Reading an antibody's contacts on a helical bacterial protein

The target is a C_GCAxxG_C_C family protein from Akkermansiaceae, possibly one domain of a larger chain. The binder is an antibody Fv, a heavy and a light variable domain. No experiment stands behind what follows: the structures, and the verdicts on binding drawn from them, are all computed.

Target sequence: MERIEQALATFRQKPLMYNCAQTVCAAFGREDLVESMASCGGGRAPEGTCGALYGAMQVMPEKSAALLAAFVAANGASTCRELKGCNRVPCQECVRRAASILVELGA

Starting design: VH: EVQLLESGGGLVRPGGSLRLSCAASEFTGKYVADVWVRQAPGKGLEWVSAIYGGGDNTYYADSVKSRFTISRDNSKNTLYLQMNSLRAEDTAVYYCARTDLVKVLWIDLWGRGTLVTVSS VL: QSVLTQPPSVSAAPGQKVAVSCSGSSSIMGRHPISWYQQLPGTAPKLLIYDDKKRPSGIPDRFSGSKSGTSATLGITGLQTGDEADYYCGTLEPRTLKTVFGGGTRLTVL

A model of the two together, with the target as the first chain:
């Protein structure tokens, strides 16, 4: 819980200006992934996947199927286009949801 | 231990309707899915429908879409399957089942099944 | 919509071993964990193997699972007459939340 709140407090804040994928990876101690996630915000992750979700999948790749399924069950979709278009879900909420599922999976 | 108990099966004529119920002994959590799986006599398992506890997200097999409606009443821990416009090929034992999406991608709890027969 | 293919039947004598195969497209088999279900005659299915190779509590280690490429295998050793059942592989597609089962394999213990 505290990691999630800390991540949300830094999301898109100076000086780091992390996108949602970078934010999730950094919040879970995966600074090694942050640079590679720079191109995964704004719907640019593979298959149009939500950046927060995609970053979370990189934190626990062995649990990617579970993470994806739980995220889709909670939010109705897995892509940025669908999440923004249907429900106008803010990226901050996507970060919160992906991080919460990572915590439930044991990250 | 969680138990799933189906009811509501029976004999119905083609074009008729039937409502299946599945009582659960525990609250289903945010990432727990309730599903219906059916098995025609002498045939294999066919996933029919699912509903996810984190929202109103419902899913259907193409063979039943628009004719069947899955729902649940969380205050009663009860899952429903409303079956309309029934056809002979809907004849099957209907199982309610549960999966935990955080543990993922497998069905770890099954009810005993209820028989639906669609015949003239 | 993906089809998981299983042989319709297999047989072996008591005490022997048998393998049940499950094959499908690379988009399903290569990306998603496979589960196996046992259905004894006249009963509901039960989970036998999950996450490709893990056993739930109470499933003896003579049941094993593996996956390589587009094929998954359920192995059963030390066959007993009580193992005579139908065996199904299954998986859930995470993006659509639809479950797919194989057609089932009838194991006969002769």
């Amino acid at each position: 819980m505290e990691r999630i709140e800390q991540a949300l407090a830094t999301f898109r804040q100076k000086p780091l200006m992390y996108n949602c994928a970078q934010t999730v990876c950094a919040a879970f101690g995966r600074e090694d992934l942050v640079e590679s996630m720079a191109s995964c915000g704004g719907g640019r992750a593979p298959e149009g996947t939500c950046g927060a979700l995609y970053g979370a999948m990189q934190v626990m790749p062995e649990k990617s199927a579970a993470l994806l399924a739980a995220f889709v069950a909670a939010n109705g979709a897995s892509t940025c286009r669908e999440l923004k278009g249907c429900n106008r879900v803010p990226c901050q909420e996507c970060v919160r949801r992906a991080a919460s599922i990572l915590v439930e999976l044991g990250a | 231990e969680v138990q799933l108990l189906e009811s509501g099966g029976g004999l119905v004529r083609p074009g008729g309707s039937l409502r299946l119920s599945c009582a659960a002994s525990e609250f289903t959590g945010k990432y727990v899915a309730d599903v219906w799986v059916r098995q025609a006599p002498g045939k294999g398992l066919e996933w029919v429908s699912a509903i996810y506890g984190g929202g109103d997200n419902t899913y259907y097999a193409d063979s039943v879409k628009s004719r069947f409606t899955i729902s649940r009443d969380n205050s009663k821990n009860t899952l429903y399957l409303q079956m309309n416009s029934l056809r002979a090929e809907d004849t099957a034992v209907y199982y309610c089942a549960r999966t935990d999406l955080v543990k993922v991608l497998w069905i770890d709890l099954w009810g005993r099944g209820t028989l639906v027969t669609v015949s003239s | 919509q993906s089809v998981l293919t299983q042989p319709p039947s297999v047989s072996a004598a008591p005490g022997q071993k048998v393998a049940v195969s499950c094959s499908g497209s690379s988009s399903i088999m290569g990306r998603h964990p496979i589960s196996w279900y046992q259905q004894l005659p006249g009963t509901a299915p039960k989970l036998l193997i999950y996450d490709d190779k893990k056993r739930p509590s109470g499933i003896p280690d003579r049941f094993s699972g593996s996956k390589s490429g587009t094929s998954a295998t359920l192995g059963i050793t030390g066959l007993q007459t009580g193992d005579e059942a139908d065996y199904y592989c299954g998986t859930l597609e995470p993006r659509t939340l639809k479950t797919v089962f194989g057609g089932g394999t009838r194991l006969t213990v002769l």

Residues are numbered sequentially along each chain. In the model, the antibody sits mostly on target helices. Heavy Y31 lies against A70, I101 and E104, while Y52 and the side chain of N57 meet A73, N57 through an H-bond to its backbone. Heavy L101, V102 and L105, in CDR-H3, rest on the A65–A70 stretch and on E104 and L105. Light P33, P94 and L97 cover small and greasy residues from A65 to A73, and light R31 and R95 both form salt bridges with E47, in a loop. Two lysines sit near like charge: heavy K30 by R97, and light K54 by K63. This design is the first incumbent.

1. What happens when heavy Y31->F + heavy V104->L + light R95->L are made together? Predicted binding is strongly reduced, and the incumbent stays. In the incumbent, Y31 touches A70, I101 and E104, R95 pairs with E47 and touches L68, and V104 has no steady contact. The variant has no reliable modelled pose, so its new contacts can't be read. Losing the charge of R95 opposite E47 may contribute, but the three substitutions can't be separated here.

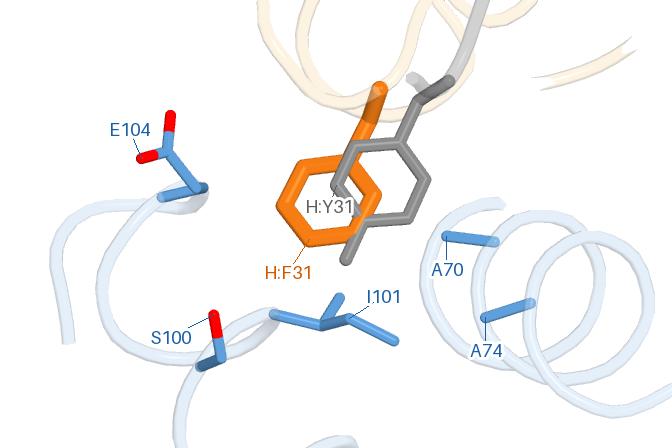
Heavy Y31->F in close-up, with the old side chain gray, the new one orange and target residues including A70, I101 and E104 blue. The close-ups each come from a single predicted structure, whose polar contacts are dashed; the text follows the consensus of the predictions, so the two can differ.

2. Heavy position 54, in CDR-H2, is a glycine that just grazes A74. How does G54->V fare? Predicted binding is improved, and the variant becomes the incumbent. V54 now rests against both A73 and A74, and K30 gains a salt bridge with E104. The likely reason is that valine supplies a small greasy side chain, which glycine lacks, next to two alanines.

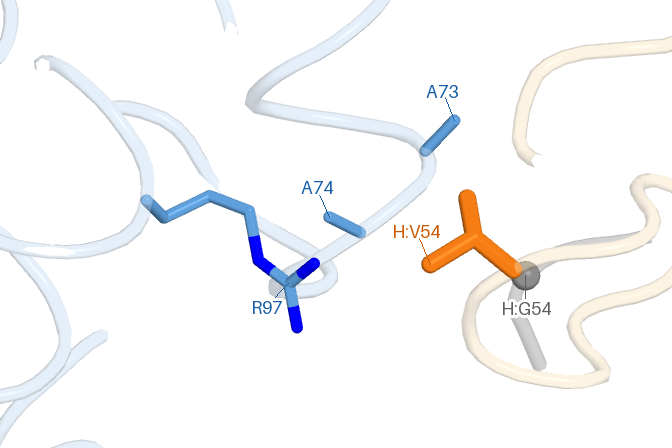
Heavy G54->V in close-up, with target residues A73, A74 and R97.

3. Does a slightly longer greasy side chain matter at the tip of CDR-H3, in heavy V102->L? Predicted binding is unchanged, and the incumbent stays. L102 keeps the contact with E104 and adds L105, and Y31 gains an H-bond to R97, but N57 loses its H-bond to the backbone of A73. These gains and losses may roughly cancel.

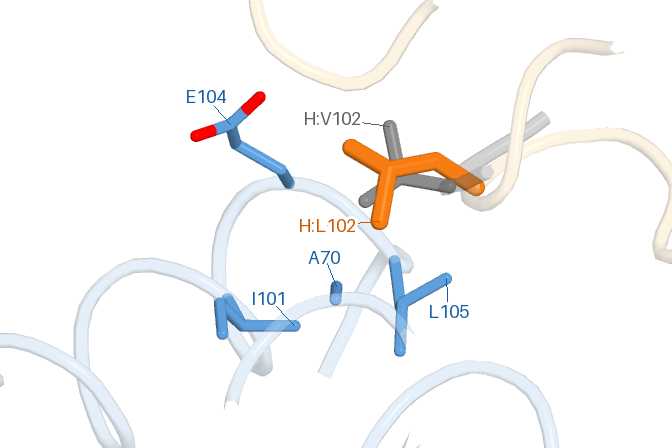
Heavy V102->L in close-up, with target residues A70, I101, E104 and L105.

4. What if the same leucine comes with two other heavy-chain substitutions, N57->R + V102->L + L105->V? Predicted binding is improved, and this triple variant is the new incumbent. The side chain of R57 makes H-bonds to the backbone of A73 and N75 and lies along N75 and G76, where N57 reached only A73. L102 again meets E104 and L105, while V105 gives up the contact L105 had with A65. The longer, polar arginine plausibly helps by reaching further. Still, trial 3 shows only that V102->L does little alone; N57->R and L105->V aren't separated.

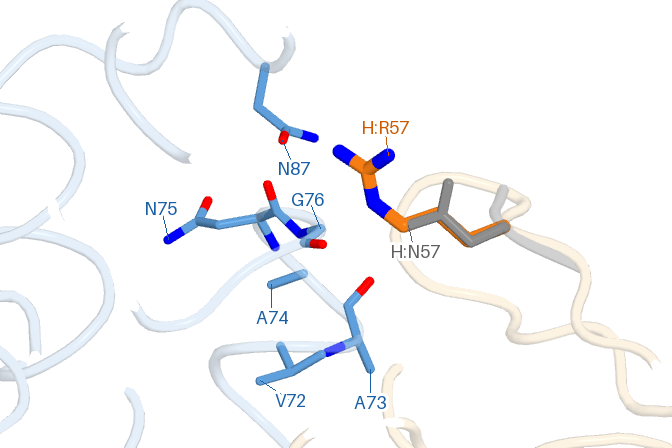
Heavy N57->R in close-up, with target residues including A73, N75, G76 and N87.

5. Heavy L101 touches A69, and light L97 touches A69, V72 and A73. How does heavy L101->R + light L97->P do? Predicted binding is strongly reduced, so the incumbent stays. No trustworthy pose emerges for the variant, and the fate of those contacts is unknown. A charged arginine among alanines is a plausible problem, though the proline could share the blame.

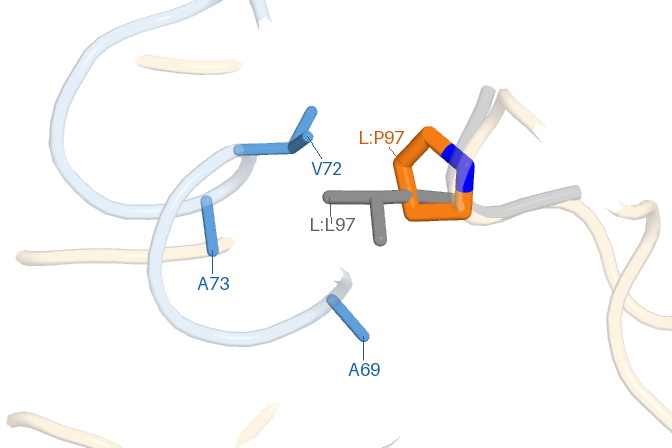
Light L97->P laid onto the earlier design's pose, with target residues A69, V72 and A73.

6. Can the greasy patch take other side chains, in heavy V54->I + Y59->L + L101->F? Predicted binding is reduced, and the incumbent is kept. F101 touches more of the target than L101 did, reaching A69, A70 and A73. Meanwhile I54 loses the contacts V54 had with A73 and A74, and L59 loses the slight brush Y59 had with V72 and A73. The bulkier ring may displace its neighbors, but the trial doesn't say which substitution costs most.

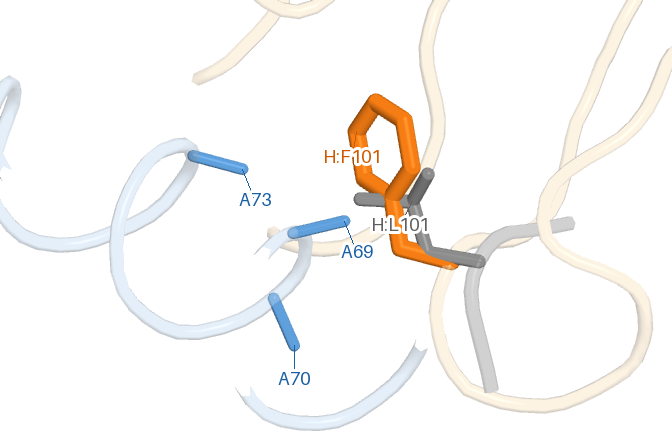
Heavy L101->F in close-up, with target residues A69, A70 and A73.

7. Heavy K30 sits near the like charge of R97, and heavy D34 has no steady contact. What does K30->I + D34->L do? Predicted binding is unchanged, and the incumbent stays. I30 only grazes A74 and R97, and L34 still touches nothing steadily. V54 loses its contacts with A73 and A74. Relief from the like charge may offset that loss, though the contacts don't settle it.

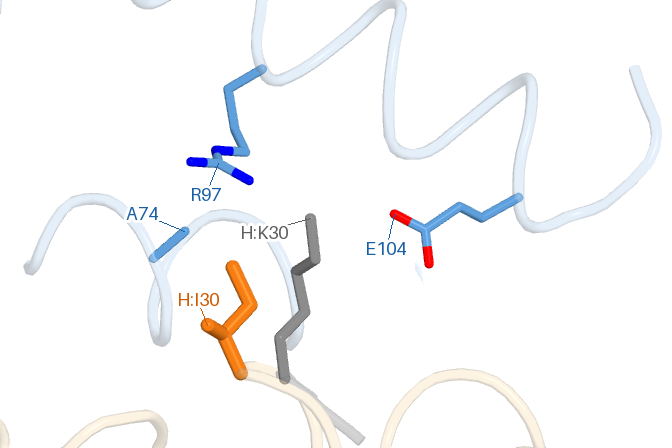
Heavy K30->I in close-up, with target residues A74, R97 and E104.

8. Light R95, in CDR-L3, pairs with E47, H-bonds to T49 and S78, and lies on L68. Can an aromatic ring replace it, in R95->Y alone? Predicted binding is reduced, and the incumbent stays. Y95 keeps contact with L68 and touches S78, but the salt bridge is gone, and P94 also loses A65. Tyrosine carries no positive charge to answer E47, which probably explains the drop.

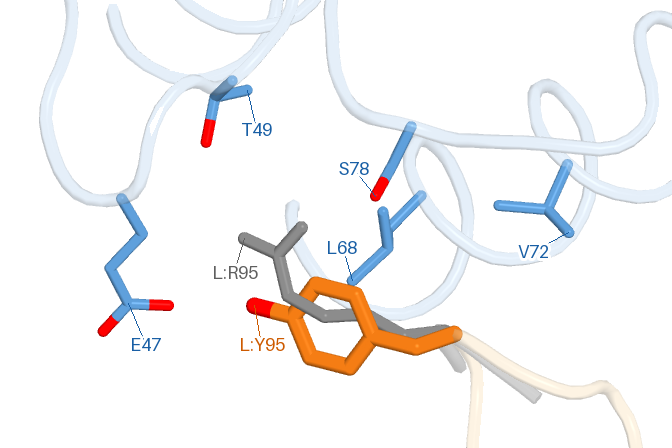
Light R95->Y in close-up, with target residues including E47, T49, L68 and S78.

9. How does that tyrosine fare in company, as heavy Y31->R + light P33->K + light R95->Y? Predicted binding is strongly reduced, and the incumbent stays. R31 gains a salt bridge with E104 and keeps I101, but loses A70 and the H-bond to R97. K33 drops the contact P33 had with A65, Y95 merely grazes V72 and S78, and V54 comes away from A73 and A74. The lost charge pairing at R95 likely contributes, as in trial 8; the larger drop can't be divided between the other two.

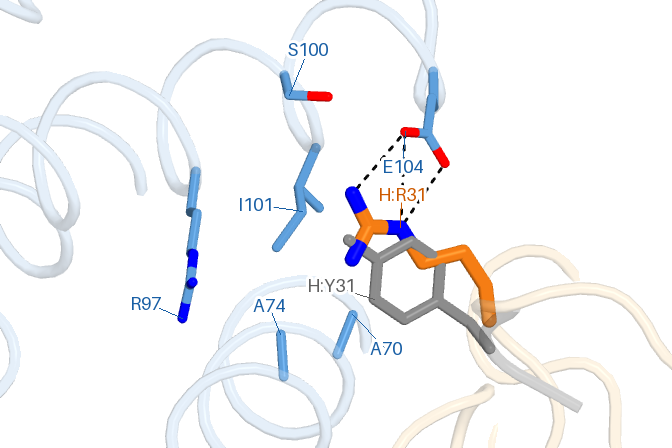
Heavy Y31->R in close-up, with target residues including A70, R97, I101 and E104.

10. What follows from a change of charge in CDR-H3, with heavy Y59->K + L102->D? Predicted binding is strongly reduced, leaving the incumbent in place. D102 forms a salt bridge with K63 but gives up E104 and L105, and K59 loses the slight contacts of Y59. Y31 also loses its H-bond to R97, and L101 its contact with A69. An acidic side chain is a poor match for the acidic E104, a likely part of the cost, though Y59->K may add to it.

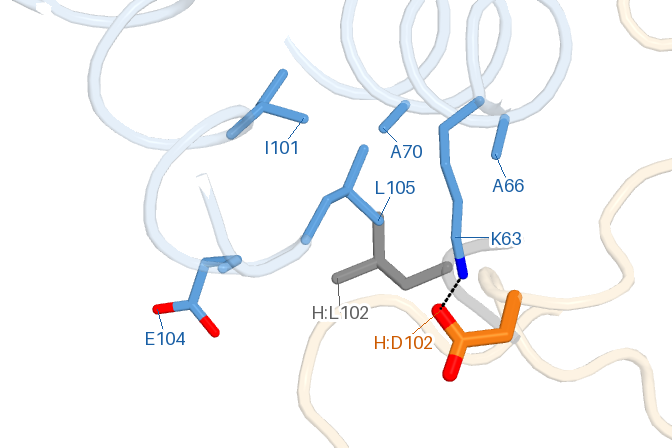
Heavy L102->D in close-up, with target residues including K63, E104 and L105.

11. Neither heavy A33 nor light H32 has a steady contact. What does heavy A33->G + light H32->F change? Predicted binding is improved, and the pair becomes the incumbent. F32 now lies on A65, L68 and A69, while G33 still touches nothing steadily. R57 adds an H-bond to N87, and V104 reaches A65, though P33 loses its firm hold there. A greasy aromatic ring suits this patch, so F32 is the more readable gain, but neither substitution is tested alone.

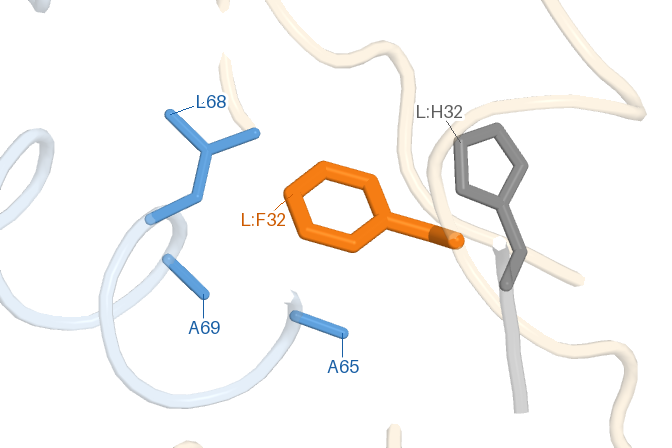
Light H32->F in close-up, with target residues A65, L68 and A69.

12. In this incumbent, K30 pairs with E104, Y52 touches A73, and light R95 pairs with E82. What does heavy K30->R + heavy Y52->D + light R95->L do? Predicted binding is reduced, and the incumbent stays. R30 lies against the like-charged R97 without the E104 salt bridge, D52 only skims A73, and L95 has no steady contact. V54 loses both alanines, and R57 loses N87. The lost charge pairing at R95 is a likely factor, but the three aren't separated.

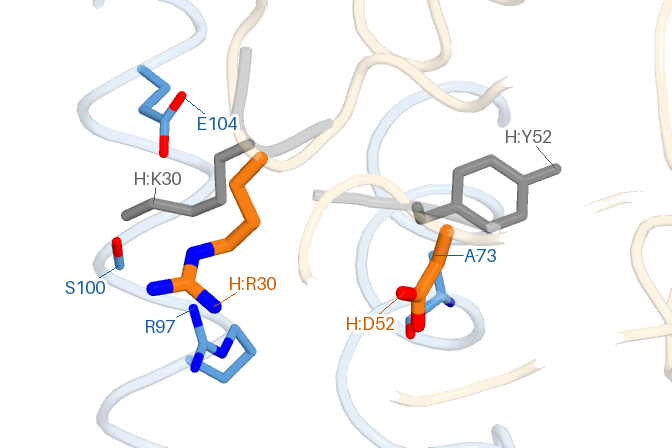
Heavy K30->R and heavy Y52->D in close-up, with target residues A73, R97, S100 and E104.

13. Light P33 now only grazes A65. Does P33->V, on its own, matter? Predicted binding is reduced, and the incumbent stays. V33 grazes A65 just as proline did, so its own contact doesn't explain the result. Elsewhere, R57 loses N87, while V104 and F32 both lose A65; P94 and R95 gain contacts that don't make up for it. Proline's rigidity may help hold the loop, but that is a guess.

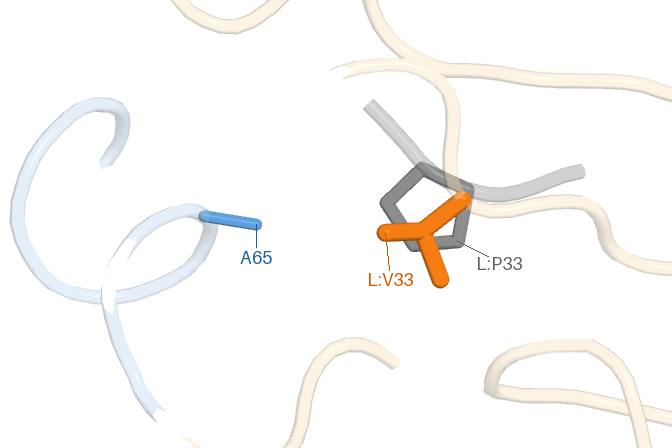
Light P33->V in close-up, with target residue A65.

14. Is more aromatic surface useful at heavy 101, in L101->W alone? Predicted binding is reduced, and the incumbent stays. W101 covers A69, A70 and A73, where L101 touches A69. In exchange, K30 loses its salt bridge with E104, and V54 loses A73. The bulk of tryptophan probably pushes neighboring contacts aside.

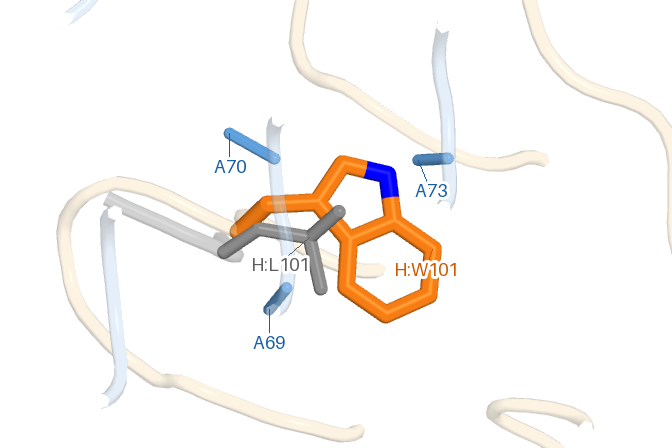
Heavy L101->W in close-up, with target residues A69, A70 and A73.

15. What becomes of the A73 contacts in heavy Y52->V + light L97->P? Predicted binding is reduced, and the incumbent stays. V52 still touches A73, and P97 keeps A73 but loses V72. Y59 gains an H-bond to the backbone of A73, while V54 lets go of that residue. Both new side chains are smaller, which may leave the patch less well covered; the trial can't say which matters more.

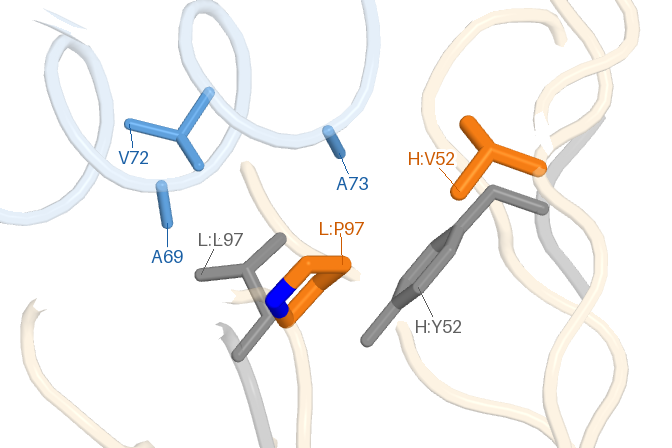
Heavy Y52->V and light L97->P in close-up, with target residues A69, V72 and A73.

16. Heavy V104 touches A65 and A66, and light R31 pairs with E47. What does heavy V104->Y + light R31->D do? Predicted binding is reduced, and the incumbent stays. The side chain of Y104 gains H-bonds to the backbone of E62 and K63, but D31 loses the salt bridge and F32 loses A65, L68 and A69. Aspartate shares the negative charge of E47, a plausible cause, although V104->Y isn't ruled out.

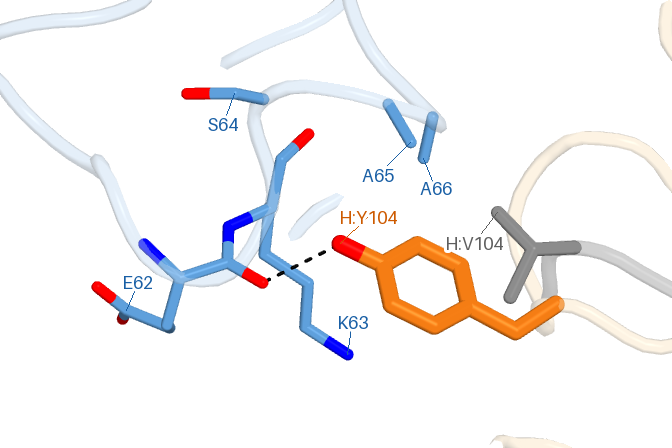
Heavy V104->Y in close-up, with target residues including E62, K63, A65 and A66.

The overall best is therefore the incumbent set in trial 11. It carries heavy A33->G, G54->V, N57->R, V102->L and L105->V, plus light H32->F, and its predicted binding is greatly improved over the starting design.

Final design: VH: EVQLLESGGGLVRPGGSLRLSCAASEFTGKYVGDVWVRQAPGKGLEWVSAIYGVGDRTYYADSVKSRFTISRDNSKNTLYLQMNSLRAEDTAVYYCARTDLLKVVWIDLWGRGTLVTVSS VL: QSVLTQPPSVSAAPGQKVAVSCSGSSSIMGRFPISWYQQLPGTAPKLLIYDDKKRPSGIPDRFSGSKSGTSATLGITGLQTGDEADYYCGTLEPRTLKTVFGGGTRLTVL

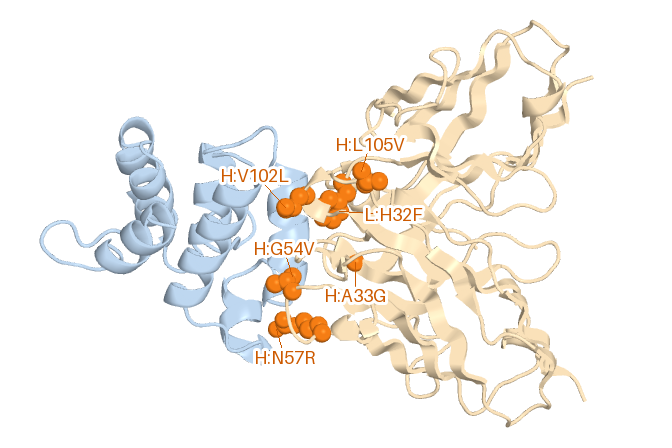
The whole final complex, with the target pale blue, the binder pale orange and the side chains that differ from the start as orange spheres.

What does this target want from a binder? Along the helix from A65 to A73, the predictions favor greasy side chains of fitting size. Valine at heavy 54 is the clearest case, since it improves on glycine alone. Leucine suits heavy 101: tryptophan is worse by itself, and phenylalanine and arginine both appear in variants that lose. Phenylalanine at light 32 looks useful, though it arrives with heavy A33->G. Tyrosine at heavy 52 and leucine at light 97 also look worth keeping, but their replacements are tested only in company.

Around the helix, charge and polarity matter. Light R95 should stay arginine to face E47 or E82, because tyrosine alone reduces predicted binding and every other variant that replaces it loses too. Light R31 probably serves E47 in the same way. Arginine at heavy 57 appears to suit the backbone near A73 to N75, with the doubt that it came with other substitutions. Near E104 and L105, heavy 102 accepts valine or leucine, while aspartate there belongs to a strongly reduced variant. Heavy Y31 is best left alone, as both variants that change it fall sharply, though never by that change alone. Heavy K30 seems more negotiable, since isoleucine there, alongside D34->L, leaves predicted binding unchanged.

The things to avoid are acid facing acid, lost partners for E47 and E82, and oversized rings at heavy 101. Light P33 is a caution too: a substitution can keep its own contact and still lower predicted binding, so the neighbors need checking as well.